The surface that the binder covers is mostly helical, with hydrophobic patches set among charged side chains. It belongs to a holin, or possibly one domain of it, from an unclassified Caudoviricetes phage. The binder is a helical miniprotein of 94 residues.

Target sequence: MNQSDIWVMIAQTALNYIFVSVITSGSQKATVTDLKTDLRTTKEDIMSELKDSRESLLKDSEAATMAVIDVLKAEIKAGEKPND

Starting binder: NKEEKEKVEVRFETLEELLEDIDKEEEFSPELKKKIKRFLNEQILIAFLNFYKILKKRGLDKLAEFAINKLVKFFSKRDPEFAKKAKELKKELE

Computed backbone of the complex, before any changes:
């Protein structure tokens, strides 16, 4: 895995954490204030990573992105209908 | 409910702050800022779809609808190309 792929995975992981942090932790007790604090820290970490990695994040990712989006759309639609 | 919708809003507020921080960063050239923001917009779509999938799997259809409407609004303020993508996603997933 080259350096560009590592930074892409880090950015993807951090952004995914912004959306699913409470859900993945399994805690429903987190308040809005707790979430704000956690997400601010995550945002600051993303900025630090971007400053450290700037050129290595610039590889073209569009085709890979569209493929992932297509897979996720299909998974969402399959989950709406019972399958055998 | 109201608290869960507010948590969705906080997620988008955090993303708005991130994109604003990128615009303010003096170490990034204008060309680099543009490339970083496009990359992040792509990753935001992916991360959002993961979130949407989890909400739908948990039967939280109203919250999922609220969230995708917020995504459309988020991109409509910032990037017309990605606003179009978000609207298409909303139509396809309804």
């Amino acid at each position: 895995m080259n350096q560009s792929d590592i930074w892409v995975m880090i950015a993807q992981t951090a952004l995914n954490y912004i959306f699913v942090s409470v859900i993945t932790s399994g805690s429903q007790k987190a308040t809005v204030t707790d979430l704000k604090t956690d997400l601010r820290t995550t945002k600051e970490d993303i900025m630090s990573e971007l400053k450290d990695s700037r050129e290595s994040l610039l590889k073209d990712s569009e085709a890979a992105t569209m493929a992932v989006i297509d897979v996720l759309k299909a998974e969402i639609k399959a989950g709406e209908k019972p399958n055998d | 409910n109201k608290e869960e919708k507010e948590k969705v809003e906080v997620r988008f507020e955090t993303l708005e702050e991130l994109l604003e921080d990128i615009d303010k960063e003096e170490e990034f050239s204008p060309e680099l800022k543009k490339k970083i923001k496009r990359f992040l917009n792509e990753q935001i779509l992916i991360a959002f779809l993961n979130f949407y999938k989890i909400l739908k799997k948990r039967g939280l259809d109203k919250l999922a609808e609220f969230a995708i409407n917020k995504l459309v609004k988020f991109f409509s303020k910032r990037d017309p190309e990605f606003a179009k993508k978000a609207k298409e996603l909303k139509k396809e997933l309804e």

All structures and outcomes here come from computed models of the complex, not from measurements. Each round changes binder residues in the best design so far and is compared with that design.

## Round 1: Positions 53 and 92

What follows from changing Lys53 to Glu and Glu92 to Asp?

Prediction: The variant comes out about level, so the starting design stays. Position 53 trades a salt bridge to target Glu75 for a like-charge pairing but still touches target Ile76. Asp92 preserves the bridge to target Lys73. The contacts do not explain why the charge reversal is tolerated.

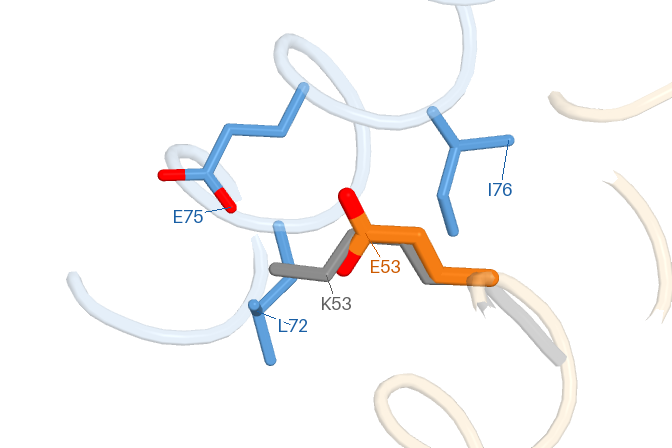
Lys53 to Glu near target Leu72, Glu75 and Ile76, with the old side chain gray, the new one orange and target residues blue. Each close-up shows one of several predicted models, with close polar atoms joined by dashes; the text goes by what most predictions agree on, which may be fewer bonds.

## Round 2: Positions 14, 32 and 43

How do Thr14 to Val, Leu32 to Glu and Gln43 to Arg fare?

Prediction: Together they are predicted to boost binding, and all are carried forward. In helix 1, Val14 adds contact with target Arg40. In helix 2, Glu32 forms a salt bridge with target Arg54, which leucine could only lie against. The longer Arg43 keeps hydrogen bonding to target Gln12 and reaches target Val8 and Thr65. Better polar pairing may help, though no change is tested alone.

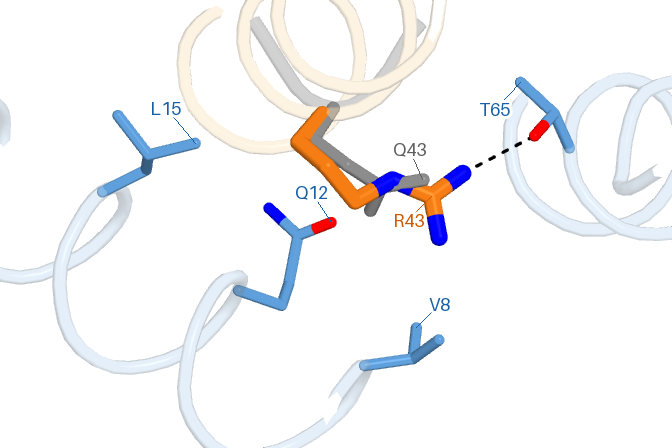
Gln43 to Arg among target Val8, Gln12, Leu15 and Thr65.

## Round 3: Positions 10 and 12

What about Val10 to Leu with Phe12 to Glu?

Prediction: The pair comes out behind and is dropped. Leu10 gains contact with target Leu39, but Glu12 loses the contact its aromatic predecessor makes with target Phe19. A carboxylate probably suits this hydrophobic patch poorly.

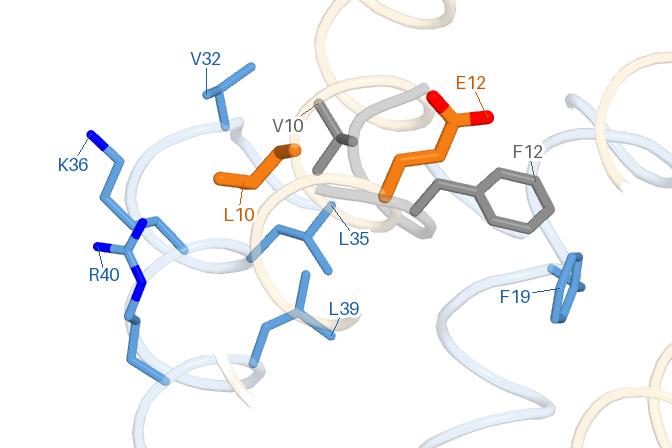
Val10 to Leu and Phe12 to Glu, with target Phe19, Leu35, Lys36 and Leu39.

## Round 4: Positions 4 and 45

What do Glu4 to Asp and Leu45 to Arg do?

Prediction: Modelled binding is about the same, and neither is kept. Position 4 makes no lasting target contact with either acid. Arg45 touches target Ile69 as leucine does, perhaps through its hydrocarbon stem.

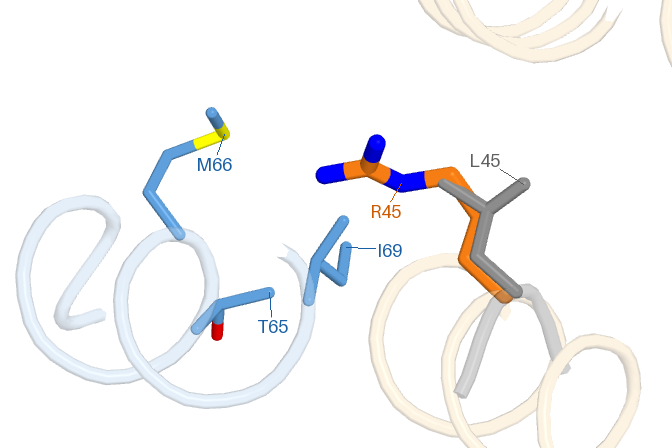
Leu45 to Arg beside target Thr65, Met66 and Ile69.

## Round 5: Positions 35, 49 and 54

Where do Lys35 to Phe, Leu49 to Glu and Ile54 to Phe leave the design?

Prediction: They are predicted to diminish binding and are set aside. Position 35 loses target Leu58, and position 49 loses target Ile69 and Leu72. Whereas Ile54 rests against target Val20 and Ile23, Phe54 only grazes the valine. Lost hydrophobic packing along helix 2 is the likely cost, and larger rings need not fit better.

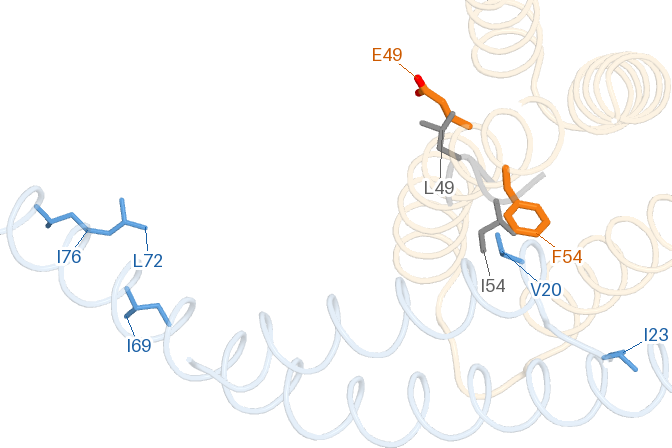
Ile54 to Phe and Leu49 to Glu, with target Val20, Ile23, Ile69 and Leu72.

## Round 6: Position 42

What is the effect of Glu42 to Gln?

Prediction: The result is roughly a tie, so Glu42 stays. The amide hydrogen bonds to target Glu62 instead of target Ser61 and Thr65, while still resting against that threonine. The exchange appears to balance out.

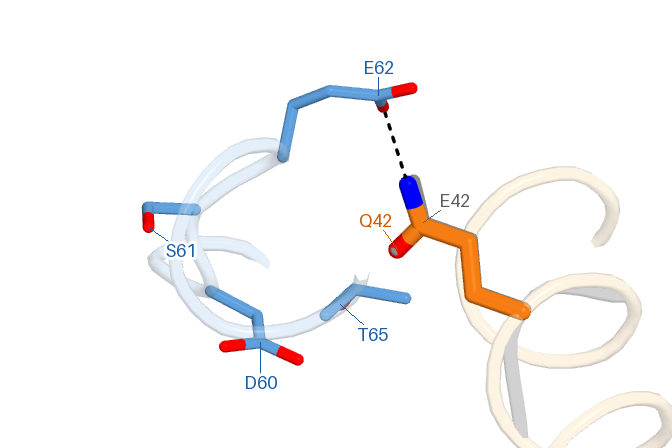
Glu42 to Gln near target Ser61, Glu62 and Thr65.

## Round 7: Position 11

How does the design respond to Arg11 to Thr?

Prediction: It comes out ahead, and Thr11 is kept. Arginine's hydrogen bonds to the target backbone disappear, but threonine still meets target Ile18, Phe19 and Leu39. Nearby, binder Lys7 gains a hydrogen bond to target Ser25, and binder Val8 reaches target Val22. A small, uncharged side chain may let helix 1 settle better against this hydrophobic surface.

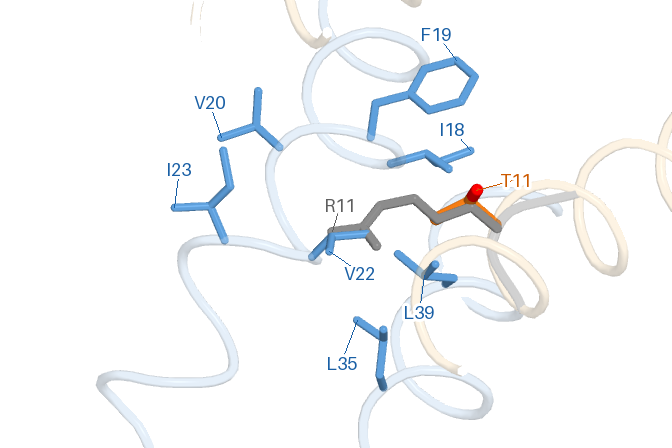
Arg11 to Thr among target Ile18, Phe19, Val22 and Leu39.

## Round 8: Position 4

What comes of Glu4 to Arg?

Prediction: Expected binding hardly shifts, and Glu4 remains. Either side chain only brushes target Val22, so charge probably matters little at this edge.

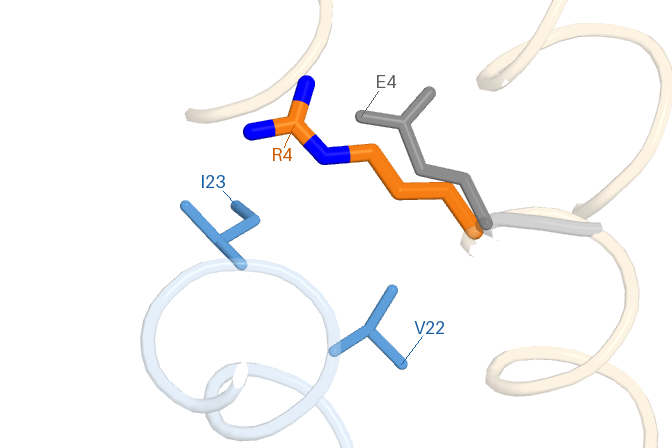
Glu4 to Arg near target Val22 and Ile23.

## Round 9: Positions 42 and 46

What happens with Glu42 to Val and Ile46 to Val?

Prediction: The pair is predicted to boost binding and is carried forward. Val42 gives up a hydrogen bond to target Ser61 and lies against target Glu62 and Thr65. Val46 exchanges target Thr65 for Ile69, keeping target Gln12 and Val68. Compact nonpolar side chains may fit better here. Removing the charge seems insufficient by itself, given the tie with Gln42.

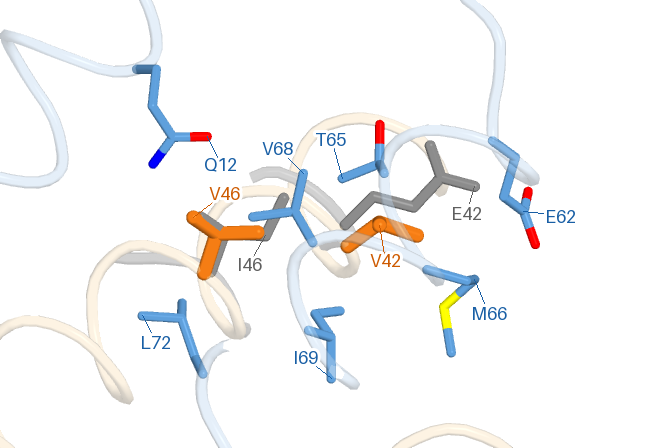
Ile46 to Val and Glu42 to Val, with target Gln12, Glu62, Thr65, Val68 and Ile69.

## Round 10: Positions 27 and 35

How do Glu27 to Gln and Lys35 to Trp compare?

Prediction: They finish about even with the best design so far and are not adopted. In the binder's loop, Gln27 loses the salt bridge to target Arg54 but touches target Lys51. Trp35 meets target Leu58 as lysine does, finding no new partner for its bulk.

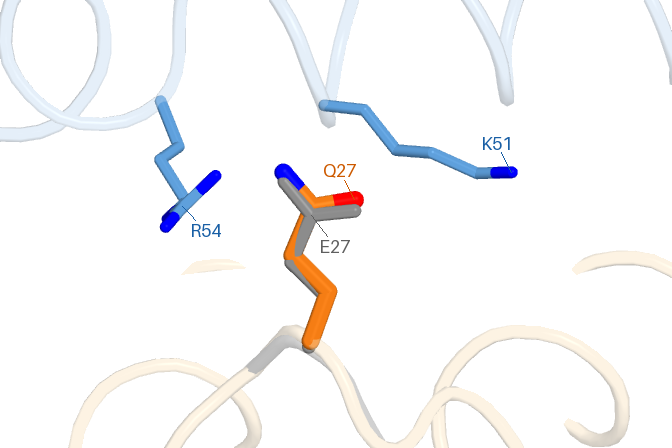
Glu27 to Gln beside target Lys51 and Arg54.

## Round 11: Position 66

What does Phe66 to Tyr bring?

Prediction: Computed binding is essentially unchanged, so Phe66 stays. Neither ring at this helix 3 position makes sustained contact with the target.

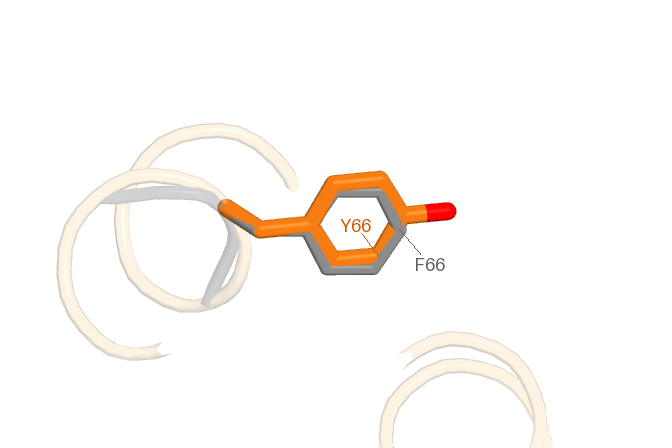
Phe66 to Tyr, with no target residue close enough to draw.

## Round 12: Positions 21 and 53

What results from Asp21 to His with Lys53 to Glu?

Prediction: The variant falls far behind and is discarded. His21 loses the salt bridge to target Lys43, and Glu53 loses the one to target Glu75, though both keep their nonpolar contacts. Because Glu53 is tolerated in round 1, suspicion falls on His21 or the combined loss, but the surrounding design differs too.

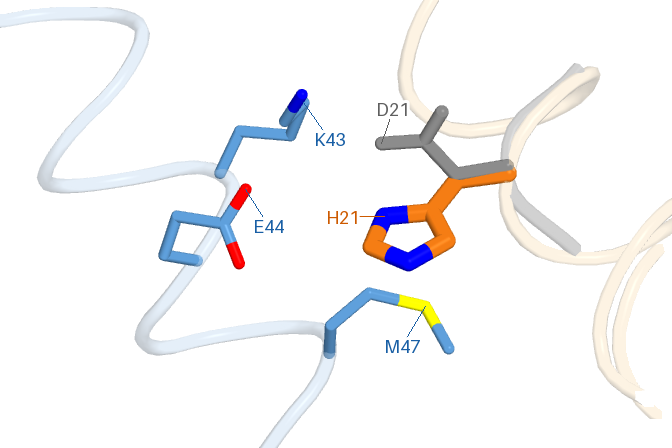
Asp21 to His near target Lys43, Glu44 and Met47.

## Round 13: Positions 12 and 21

How about Phe12 to Lys and Asp21 to Pro?

Prediction: These are predicted to diminish binding sharply, and neither is kept. The binder cannot be placed reliably on the target, so its new contacts are unknown. Lysine removes the ring facing target Phe19, while proline removes the charge facing target Lys43 and may distort helix 1.

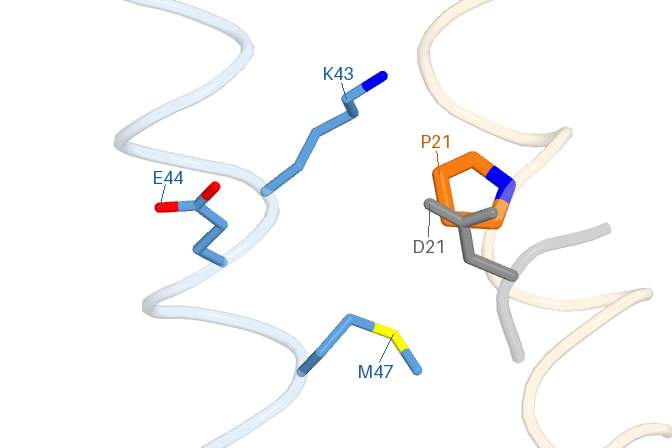
Asp21 to Pro, with target Lys43, Glu44 and Met47.

## Round 14: Positions 17, 27 and 39

What do Glu17 to Leu, Glu27 to Tyr and Phe39 to Leu yield?

Prediction: This set comes out behind and is left out. Leu17 cannot form the salt bridges to target Arg40 and Lys43, nor Tyr27 the one to target Arg54. Leu39 retains contact with target Leu57 and Asp60. The lost charge pairs may be responsible, particularly at 17, since round 10 tolerates losing the bridge at 27.

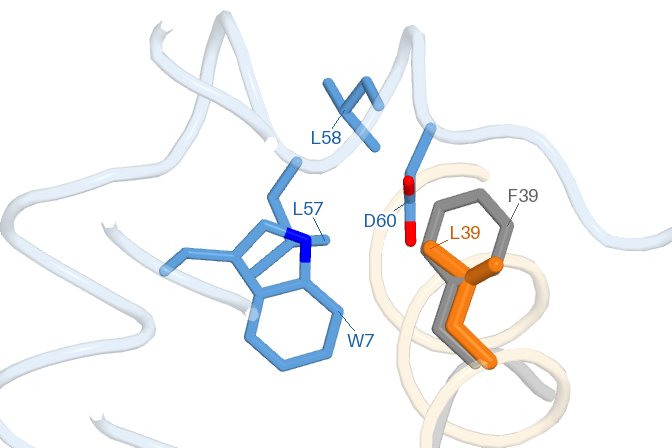
Phe39 to Leu among target Trp7, Leu57, Leu58 and Asp60.

## Round 15: Positions 13, 35 and 49

What is the outcome of Glu13 to Ala, Lys35 to Pro and Leu49 to Ile?

Prediction: Predicted binding is greatly diminished, and all are dropped. Ala13 loses the salt bridge to target Lys36, and Ile49 no longer reaches target Ile69. Pro35 still touches target Leu58, but it lacks a backbone amide hydrogen and may disrupt helix 2. Their separate shares are unknown.

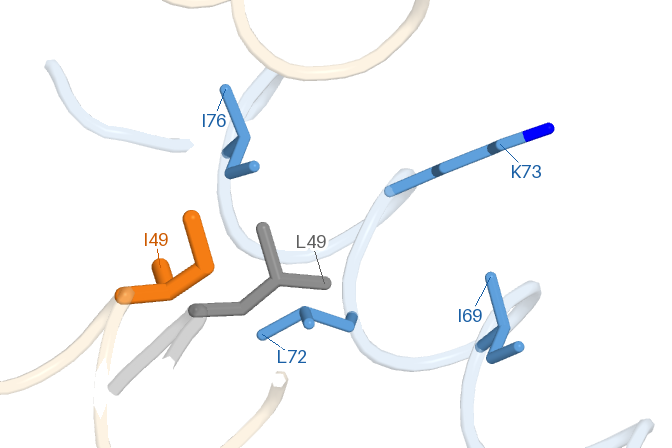
Leu49 to Ile beside target Ile69, Leu72 and Ile76.

## Round 16: Positions 39 and 93

How do Phe39 to Lys and Leu93 to Ala turn out?

Prediction: They come out far behind and are not retained. Lys39 still meets target Leu57 and hydrogen bonds to the backbone of target Asp60, but it brings charge into a partly hydrophobic site. In helix 4, the short Ala93 loses target Ile76. Either change could contribute.

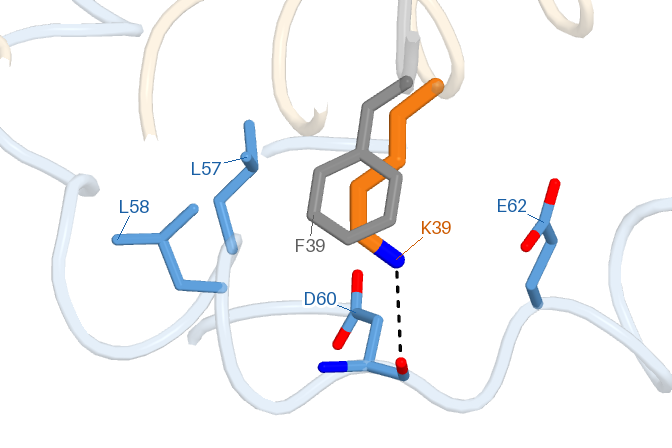
Phe39 to Lys near target Leu57, Leu58, Asp60 and Glu62.

## Round 17: Positions 35 and 58

What follows from Lys35 to Gln and Arg58 to Gln?

Prediction: The pair comes out ahead, and both are kept. As before, position 35 lies against target Leu58 and position 58 skims target Ile23, so their direct contacts do not explain the gain. Elsewhere, binder Asn50 regains a hydrogen bond to target Asn16, which may help.

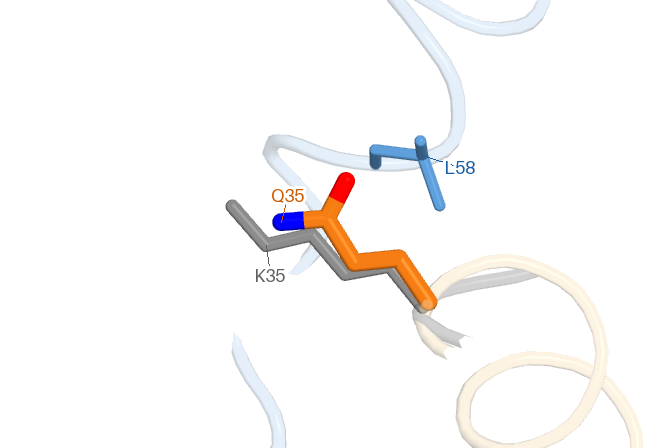
Lys35 to Gln beside target Leu58.

## What this target wants from a binder

The round 17 design is the best overall, far ahead of the start in the prediction and with a confidently modelled interface. It carries Thr11, Val14, Glu32, Gln35, Val42, Arg43, Val46 and Gln58.

Final binder: NKEEKEKVEVTFEVLEELLEDIDKEEEFSPEEKKQIKRFLNVRILVAFLNFYKILKKQGLDKLAEFAINKLVKFFSKRDPEFAKKAKELKKELE

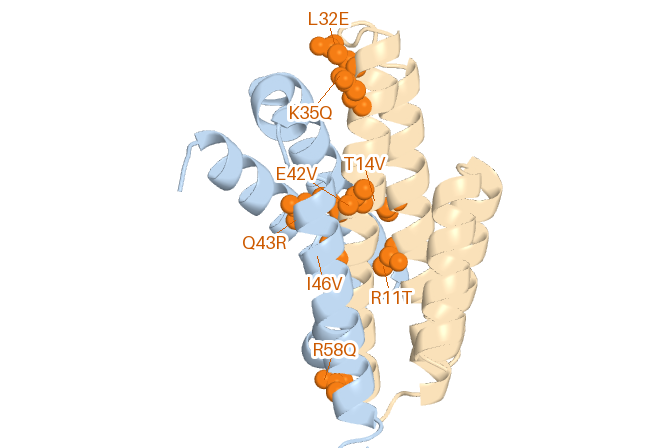
The whole final complex, with the target pale blue, the binder pale orange and side chains that differ from the start as orange spheres.

The predictions favor hydrophobic cover from binder Phe12 on target Phe19, Phe39 on target Leu57, Leu49 on target Ile69 and Leu72, and Leu93 on target Ile76. They prefer compact side chains at binder positions 11, 42 and 46, although only Thr11 shows its benefit in isolation.

They also favor acids at binder positions 13, 17, 21 and 32, facing the target's basic stripe of Lys36, Arg40, Lys43 and Arg54. Binder Arg43 supplies long polar reach to target Gln12, Asp60 and Thr65, and neutral glutamines suit binder positions 35 and 58 as a pair.

Judging from grouped changes, the predictions favor avoiding charge at binder positions 12, 39 and 49, proline within the interface helices, and loss of the helix 1 acids that face the basic stripe.